# A minibinder for the Flavobacterium Ycf48-like protein

Target, the Ycf48-like protein from Flavobacterium: MKEIFITFVISFSLLACKTSQKNTLNFIDSIKIDTLLIEQMSSRALLIDKDHLWFGTNQGKFGCIHLKNKSTYISNVIEKNKKFDFRSIAQTNKDVFILSIANPAILYKINKKTKIVEKVYEEHHENVFYDAMLFINNKVGFAIGDPINGYPCIIKTENGGLSWKKIEAIHLPLFISGESFFAASNTNLNYKNGTLFMVSGGRSANLYTSMNKGLKWNKKPTPIIQGESMTGIFTSDFFNDKIGIIAGGNYENLNDNTQNKAITLDGGKSWQLLAQNEAFGYASCIQFVPNSKGKSLLATTATGVFYSQNRGKNWKKLLSDNDFIAFRFLNSKTAIASGKNKIVRFNLE

Starting minibinder: MFKFPDDNPLTTSAQHFLGKFVNEYRNSPNPEIRALAERVAQWGEPGAKPTKEDWLAAREEGKRVLKDLKEPRAAFLFLGTALDDDFA

In silico complex, binder last:
Amino acid sequence: MKEIFITFVISFSLLACKTSQKNTLNFIDSIKIDTLLIEQMSSRALLIDKDHLWFGTNQGKFGCIHLKNKSTYISNVIEKNKKFDFRSIAQTNKDVFILSIANPAILYKINKKTKIVEKVYEEHHENVFYDAMLFINNKVGFAIGDPINGYPCIIKTENGGLSWKKIEAIHLPLFISGESFFAASNTNLNYKNGTLFMVSGGRSANLYTSMNKGLKWNKKPTPIIQGESMTGIFTSDFFNDKIGIIAGGNYENLNDNTQNKAITLDGGKSWQLLAQNEAFGYASCIQFVPNSKGKSLLATTATGVFYSQNRGKNWKKLLSDNDFIAFRFLNSKTAIASGKNKIVRFNLE
Amino acid sequence: MFKFPDDNPLTTSAQHFLGKFVNEYRNSPNPEIRALAERVAQWGEPGAKPTKEDWLAAREEGKRVLKDLKEPRAAFLFLGTALDDDFA
């Protein structure tokens, strides 16, 4: 009789333990906002360097915010009363680079320690419009821009941003009429494991990949809404060279949540549309949450800020505020977000 | 060649796309497209103070005219300022 009683007690304890482990989920339930800057501007260009945020604005300005004490440096970049719109930002160990979108397109190098500003590239053309920029290491960097005569504008540096040159059209993919880029959040250009990724929109929405530092590009179709001037891919992120997320939508119908988000598990050879008729509409920025093994995502959208823990299969709205356009993670619990008139810290809780 | 003055209140993005729209379509054989281009050109005149409401009104007319006429280039240039912060 005693041996049977002991066996029942042990079995009950094991069942309770298994049930408790099954219910342990790390949910993000909310975002707590900590305001870093209120300024009459729009900012789409964000860059985190350790404890500093660097940013560009549509008011001819760039800035640097110390994220621990909120100490803020803002500077005007003035040429002939022109208010440059800096939508591209990138860095090397020593320098930050900002690039204006339109004629003239001007690329400035900013020394991180001295804040000295130097013009390192300039392009005068009625059709020039740059959309995104990155460095793949301290020597090699790229910026991509809207097509001229059917070919995207791509400039490259091989000397740490001291000088930049256009990649010749013979090395570039031909875009169809009405295919272009969207300068939404500096996220339509990515580099992972030796591969450059760039994403297009408008009349056609494609992934372009280069494994030879921009000298040859492979076009890969996507299922993202396309065919009109303001449809397509606005933002992307890659966890690695296989797993990537693309998002955007129809900017003329901001609430449309169809064909506006997709995932690849094979480097863009195939795509799965996500959360059709659900979750967010037009998305300006989508990023993987760091240290989530490519499973968790955050998106700033026209209908709020959305979170997924399952590779975009299901989404939760964490904020109704639709003024955020761009963000970058500090770590798995903290991001810096910008958009209309503000730069804030997102504390994911 | 039409160009917005450097001190014009329109954003750089709006000046870029709308300036190109005026240059390419101000002499369009289509009278509705010419009217849109002339309406935009007036925002570049000295002392012009176009508002977001002025843009929204012109944009609704332009969506109707340019989509009905199947003018993909004109629609791209005119609607390219549709991003929320890109007008003024």

Every structure and binding outcome here comes from prediction, not measurement.

## The binder's N-terminal loop and helices 3 and 4

Does Asp6Glu/Asp84Leu weaken the interaction between the binder and the target?

Result: Yes, the predicted interaction weakens, and the starting design remains the incumbent, the best design so far. Binder Asp6, in the loop, grazes target Lys80, Asn81 and Lys82, while Asp84 in helix 4 hydrogen-bonds to target Tyr251. A leucine side chain cannot make that bond, but the mutant cannot be placed reliably on the target, and neither mutation can be blamed alone.

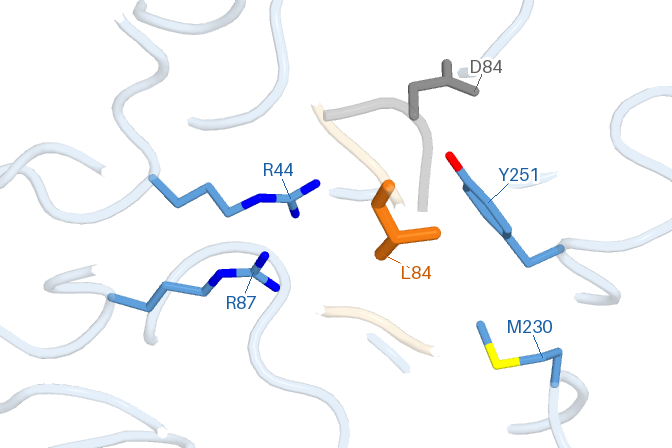
Asp84Leu, with the old side chain in gray, the new one in orange, and target Arg44, Arg87, Met230 and Tyr251 in blue. These views use one predicted model apiece and draw its polar contacts as dashes; the text goes by what most predictions agree on, which may be fewer bonds.

Does Lys63Ile make the binder–target association less stable?

Result: Yes, the modelled association becomes less stable, so the incumbent stays. Lys63 in helix 3 only brushes target Glu252, and isoleucine finds no lasting contact. Binder Asp86 also loses its salt bridge to target Arg87. A positive charge near the glutamate may help even without close pairing.

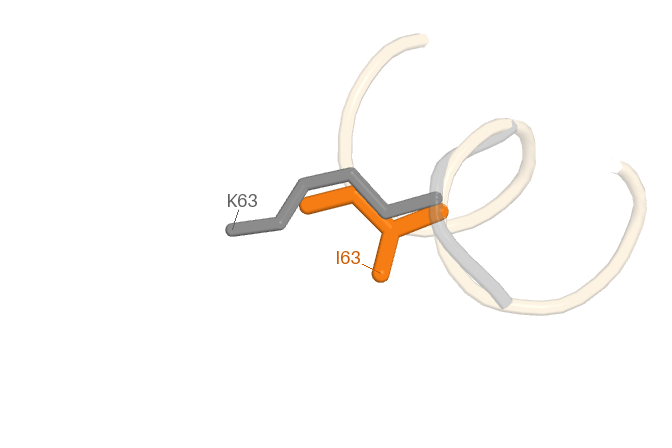
Lys63Ile, with the old binder laid onto the new pose and no target residue near enough to draw.

Will Lys67Leu let the binder engage the target more strongly?

Result: No, it is predicted to engage less strongly, and the mutation is dropped. Lys67, also in helix 3, lies just within reach of target Glu228, whereas leucine has no steady partner. The binder shifts: its Ser13 gains a hydrogen bond to target Asp85, but its Met1, Lys20 and Phe76 lose their contacts with target Glu126, Asn127 and Ser229, respectively. The lysine's charge may help orient the binder.

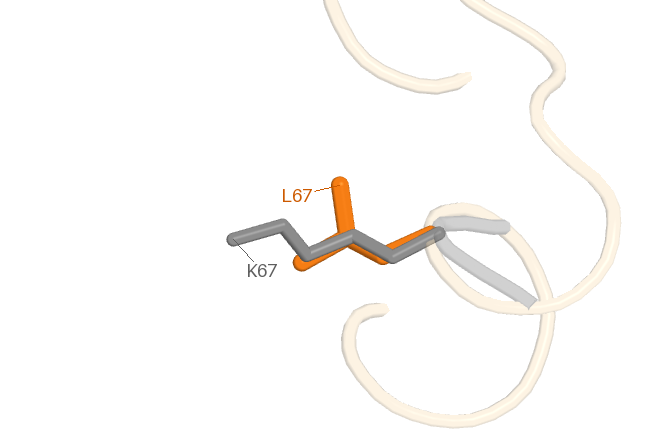
Lys67Leu, with the old binder overlaid on the new pose and no target residue within drawing range.

Does Asp6Trp/Lys63His weaken the interaction with the target?

Result: Yes, it weakens the computed interaction, and the starting design stands. Trp6 rests against target Lys80 and Lys82, and the backbone of binder Leu83 gains a hydrogen bond to target Arg44. However, His63 loses the light touch on target Glu252, and binder Asp86 parts from both target Arg87 and the like-charged target Asp85. Losing the charge at position 63 may again matter, though the two mutations' effects cannot be separated.

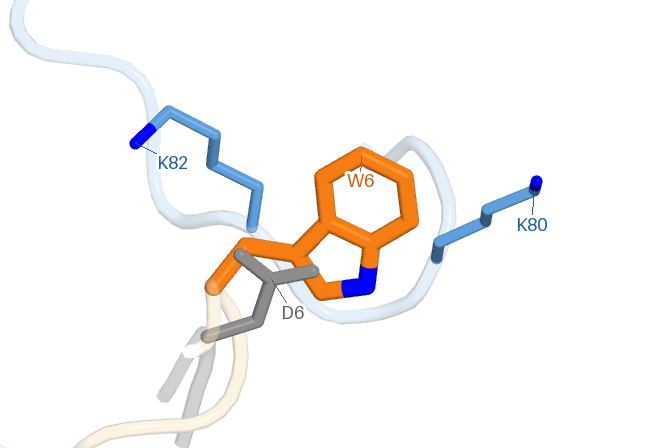
Asp6Trp beside target Lys80 and Lys82.

## The target surface around Phe129 and Met230

Does Phe17Met make the association less stable?

Result: Yes, predicted stability falls, so Phe17 is kept. This helix 1 residue lies against target Phe129, and with methionine there is no dependable model of the complex. A flat, rigid ring probably suits its aromatic partner better than a flexible chain does.

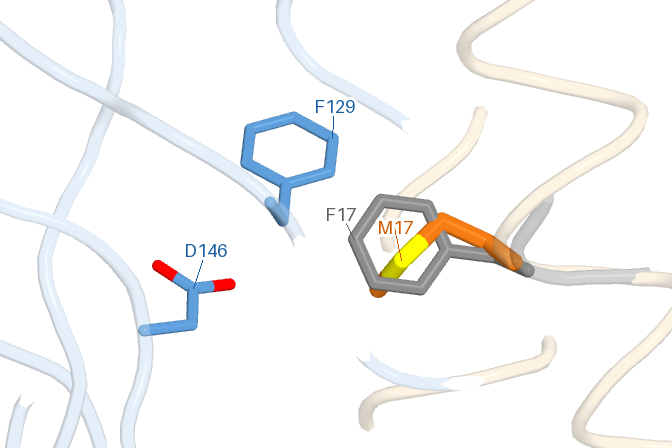
Phe17Met with target Phe129 and Asp146.

Will Leu69Asn/Phe78Leu let the binder engage the target more strongly?

Result: Yes, far more strongly in the prediction, and this mutant becomes the incumbent. Loop position 69 has no stable target contact before or after. In helix 4, Leu78 settles against target Met230, a hydrophobic contact that Phe78 does not make.

The binder also repositions. Its Thr11 now meets target Asn58, and its Thr12 rests on target Lys82 and forms a backbone-to-backbone hydrogen bond with target Lys83. Binder Phe76 leaves target Ser229, and binder Asp86 leaves target Asp85 and Arg87, so that salt bridge is evidently dispensable. The new seating may explain the gain, but neither mutation can take the credit alone.

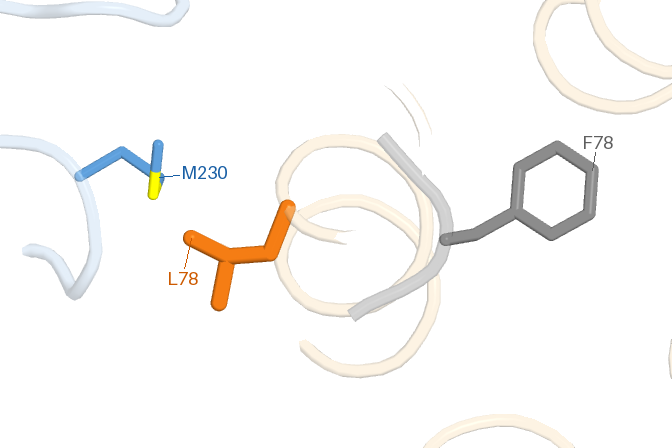
Phe78Leu and target Met230, with the old binder laid onto the new pose.

## The binder's N-terminal loop and helix 1

Does Asp7Lys weaken the interaction between the binder and the target?

Result: No, the predicted interaction is essentially unaffected, and the incumbent is unchanged. Loop residue Asp7 skims target Asn81, and the longer lysine lies against it, while binder Lys70 stops packing against target Glu228. The gain and loss may offset each other.

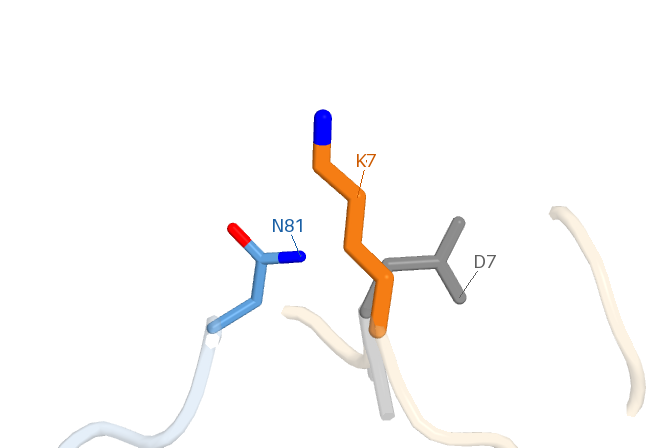
Asp7Lys next to target Asn81.

Does Gly19Arg make the binder–target association less stable?

Result: No, the modelled association becomes more stable, and Arg19 is carried forward. Glycine at this helix 1 position has no side chain to offer the target. Arginine reaches target Glu126, packs along it, forms a salt bridge with it and hydrogen-bonds to its backbone. Its length and positive charge appear well matched to this acidic loop residue.

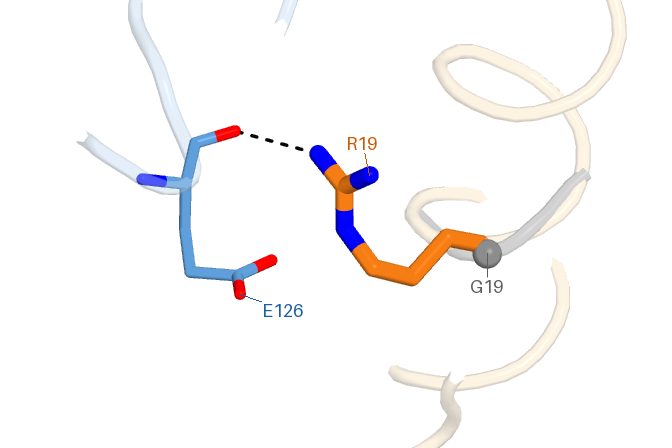
Gly19Arg with target Glu126.

## Binder helix 4 facing target Arg44 and Met230

Will Asp85Glu in the binder let it engage the target more strongly?

Result: Yes, it is expected to engage more strongly, and Glu85 joins the incumbent. Either acid packs against and hydrogen-bonds to target Ser42 and forms a salt bridge with target Arg44. Glutamate also comes near the like charge of the target's own Asp85, while binder Thr81 gains a hydrogen bond to target Tyr251. The extra methylene may let helix 4 settle better while preserving the salt bridge.

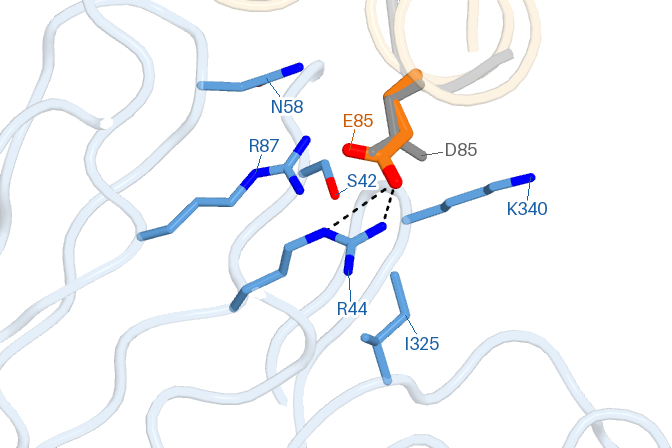
Binder Asp85Glu among target Ser42, Arg44, Asn58, Arg87, Ile325 and Lys340.

Does Pro9Ser/Glu85Asp weaken the interaction with the target?

Result: Yes, the computed interaction weakens, so Pro9 and Glu85 stay. The backbone of loop residue Pro9 hydrogen-bonds to target Lys83, which serine hardly reaches. Binder Asp85 keeps the salt bridge to target Arg44 but lacks the hydrogen bond to target Ser42. Undoing the previous gain probably contributes, while the cost of a more flexible residue at position 9 is not isolated.

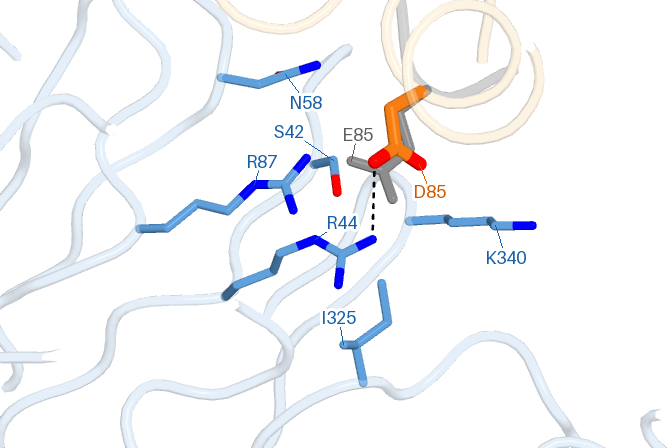
Binder Glu85Asp with nearby target residues including Ser42, Arg44 and Arg87.

Does Leu78Ile make the association less stable?

Result: No, predicted stability is about the same, and the incumbent keeps Leu78. Isoleucine, which branches nearer the backbone, gives up the contact with target Met230, and binder Met1 comes away from target Glu126. This suggests that Leu78's contact with Met230 does not by itself explain the large gain from Leu69Asn/Phe78Leu.

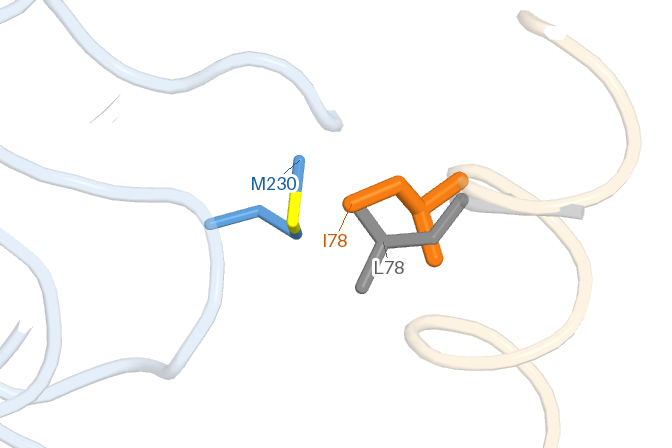
Leu78Ile beside target Met230.

## The target loops bearing Ala102, Glu126 and Glu228

Will His16Phe let the binder engage the target more strongly?

Result: No, it is predicted to engage far less strongly, and His16 stays. In helix 1, His16 sits against target Ala102 and Phe129. Phenylalanine keeps both and adds target Asn127, while binder Phe76 picks up target Met230. Yet binder Met1 and Thr11 lose their packing with target Glu126 and Asn58, and binder Lys70 loses its salt bridge to target Glu228. The larger, nonpolar ring may fit locally only by unsettling distant contacts.

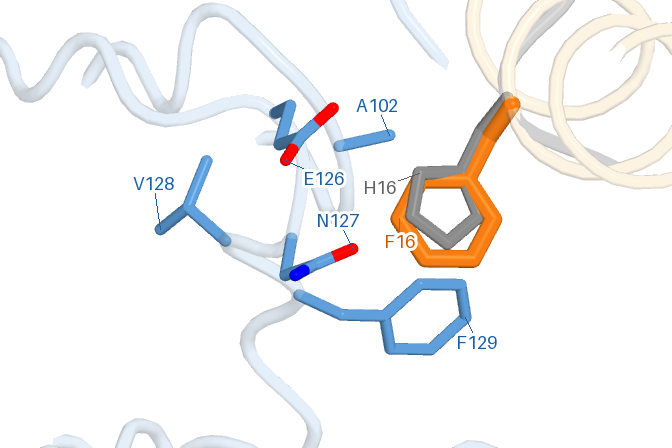
His16Phe with target Ala102, Glu126, Asn127, Val128 and Phe129.

Does His16Gln weaken the interaction between the binder and the target?

Result: Yes, it weakens the modelled interaction, and the incumbent holds. Glutamine stays against target Ala102 and hydrogen-bonds to the backbone of target Asn103 and Val128, but no longer packs with target Phe129. Binder Met1 also loses target Glu126, and binder Thr12 loses its hydrogen bond to the backbone of target Asp85. Together, the two mutants suggest that this site prefers a ring that is both compact and polar.

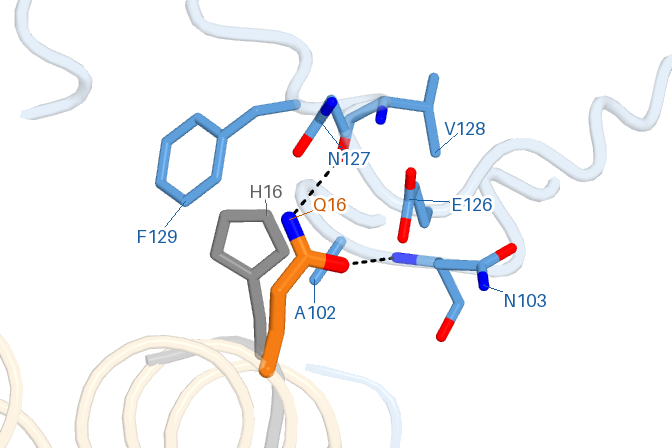
His16Gln with surrounding target residues including Ala102, Asn103, Val128 and Phe129.

Does Lys70Arg make the binder–target association less stable?

Result: No, computed stability is about the same, so Lys70 remains. Both side chains at this helix 4 position lie against target Glu228 and form a salt bridge with it. A long, positively charged residue of either kind seems sufficient.

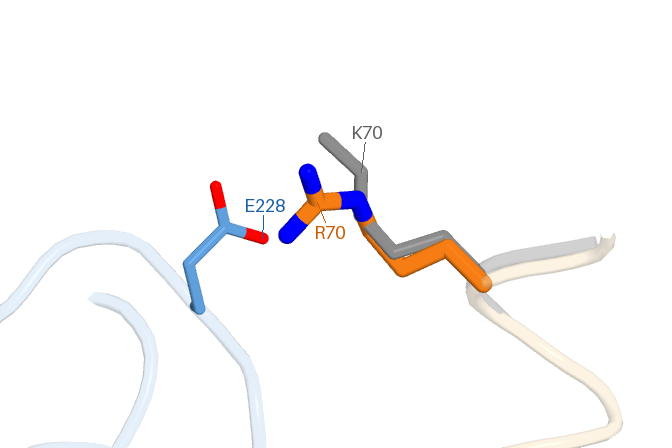
Lys70Arg with target Glu228.

Will Met1Ile let the binder engage the target more strongly?

Result: No, predicted engagement is far weaker, and the mutation is discarded. Met1, at the start of the loop, leans on target Glu126, while the shorter, branched isoleucine holds no steady contact. Binder Phe76 gains target Met230, but binder Thr11 leaves target Asn58, and binder Lys70 and Arg73 lose their salt bridges to target Glu228 and Glu252. Since Leu78Ile loses the Met1 contact at little cost, these wider changes may matter more.

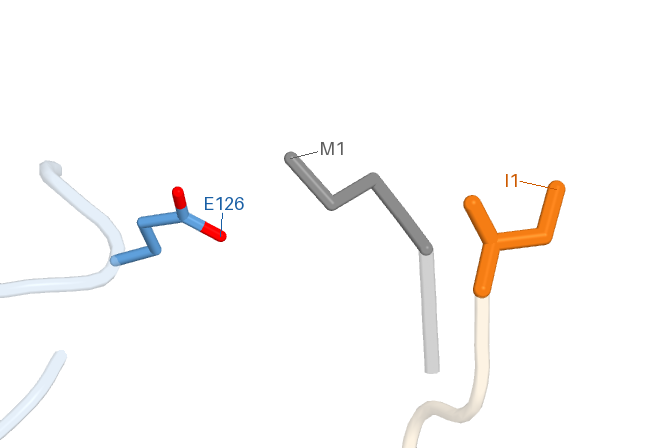
Met1Ile with target Glu126.

## The whole interface

The best design overall carries Gly19Arg/Leu69Asn/Phe78Leu/Asp85Glu. It is predicted to bind far better than the starting design, and its interface is modelled with confidence.

Final minibinder: MFKFPDDNPLTTSAQHFLRKFVNEYRNSPNPEIRALAERVAQWGEPGAKPTKEDWLAAREEGKRVLKDNKEPRAAFLLLGTALDEDFA

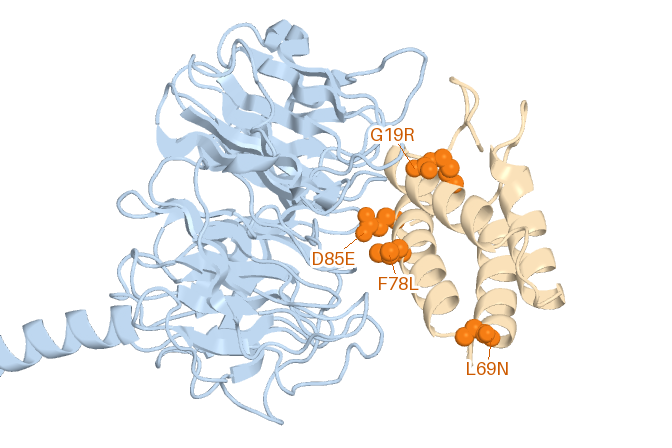
The final complex, with the target in pale blue, the binder in pale orange and the side chains that differ from the start as orange spheres.

In the binder's N-terminal loop and helix 1, the predictions favor histidine at 16 and phenylalanine at 17 against target Phe129, with methionine at 1 and a long, positive arginine at 19 reaching target Glu126. The favored pose also sets binder Asp6, Pro9, Thr11, Thr12 and Ser13 along the target loop from Lys80 to Asp85, where compact side chains accompany several backbone hydrogen bonds.

Around helix 4, they favor the Asn69/Leu78 pair and complementary charges: lysine or arginine at 70 for target Glu228, and glutamate over aspartate at 85 for target Ser42 and Arg44. Binder Arg73 pairs with target Glu252, and binder Leu77 and Thr81 meet target Tyr251, though these three positions are untested by mutation.

The predictions disfavor replacing binder Lys63 or Lys67 with hydrophobic residues, exchanging His16 for phenylalanine or glutamine, removing the ring at 17, or putting isoleucine at 1. On this target, they favor new contacts that leave the rest of the binder well seated.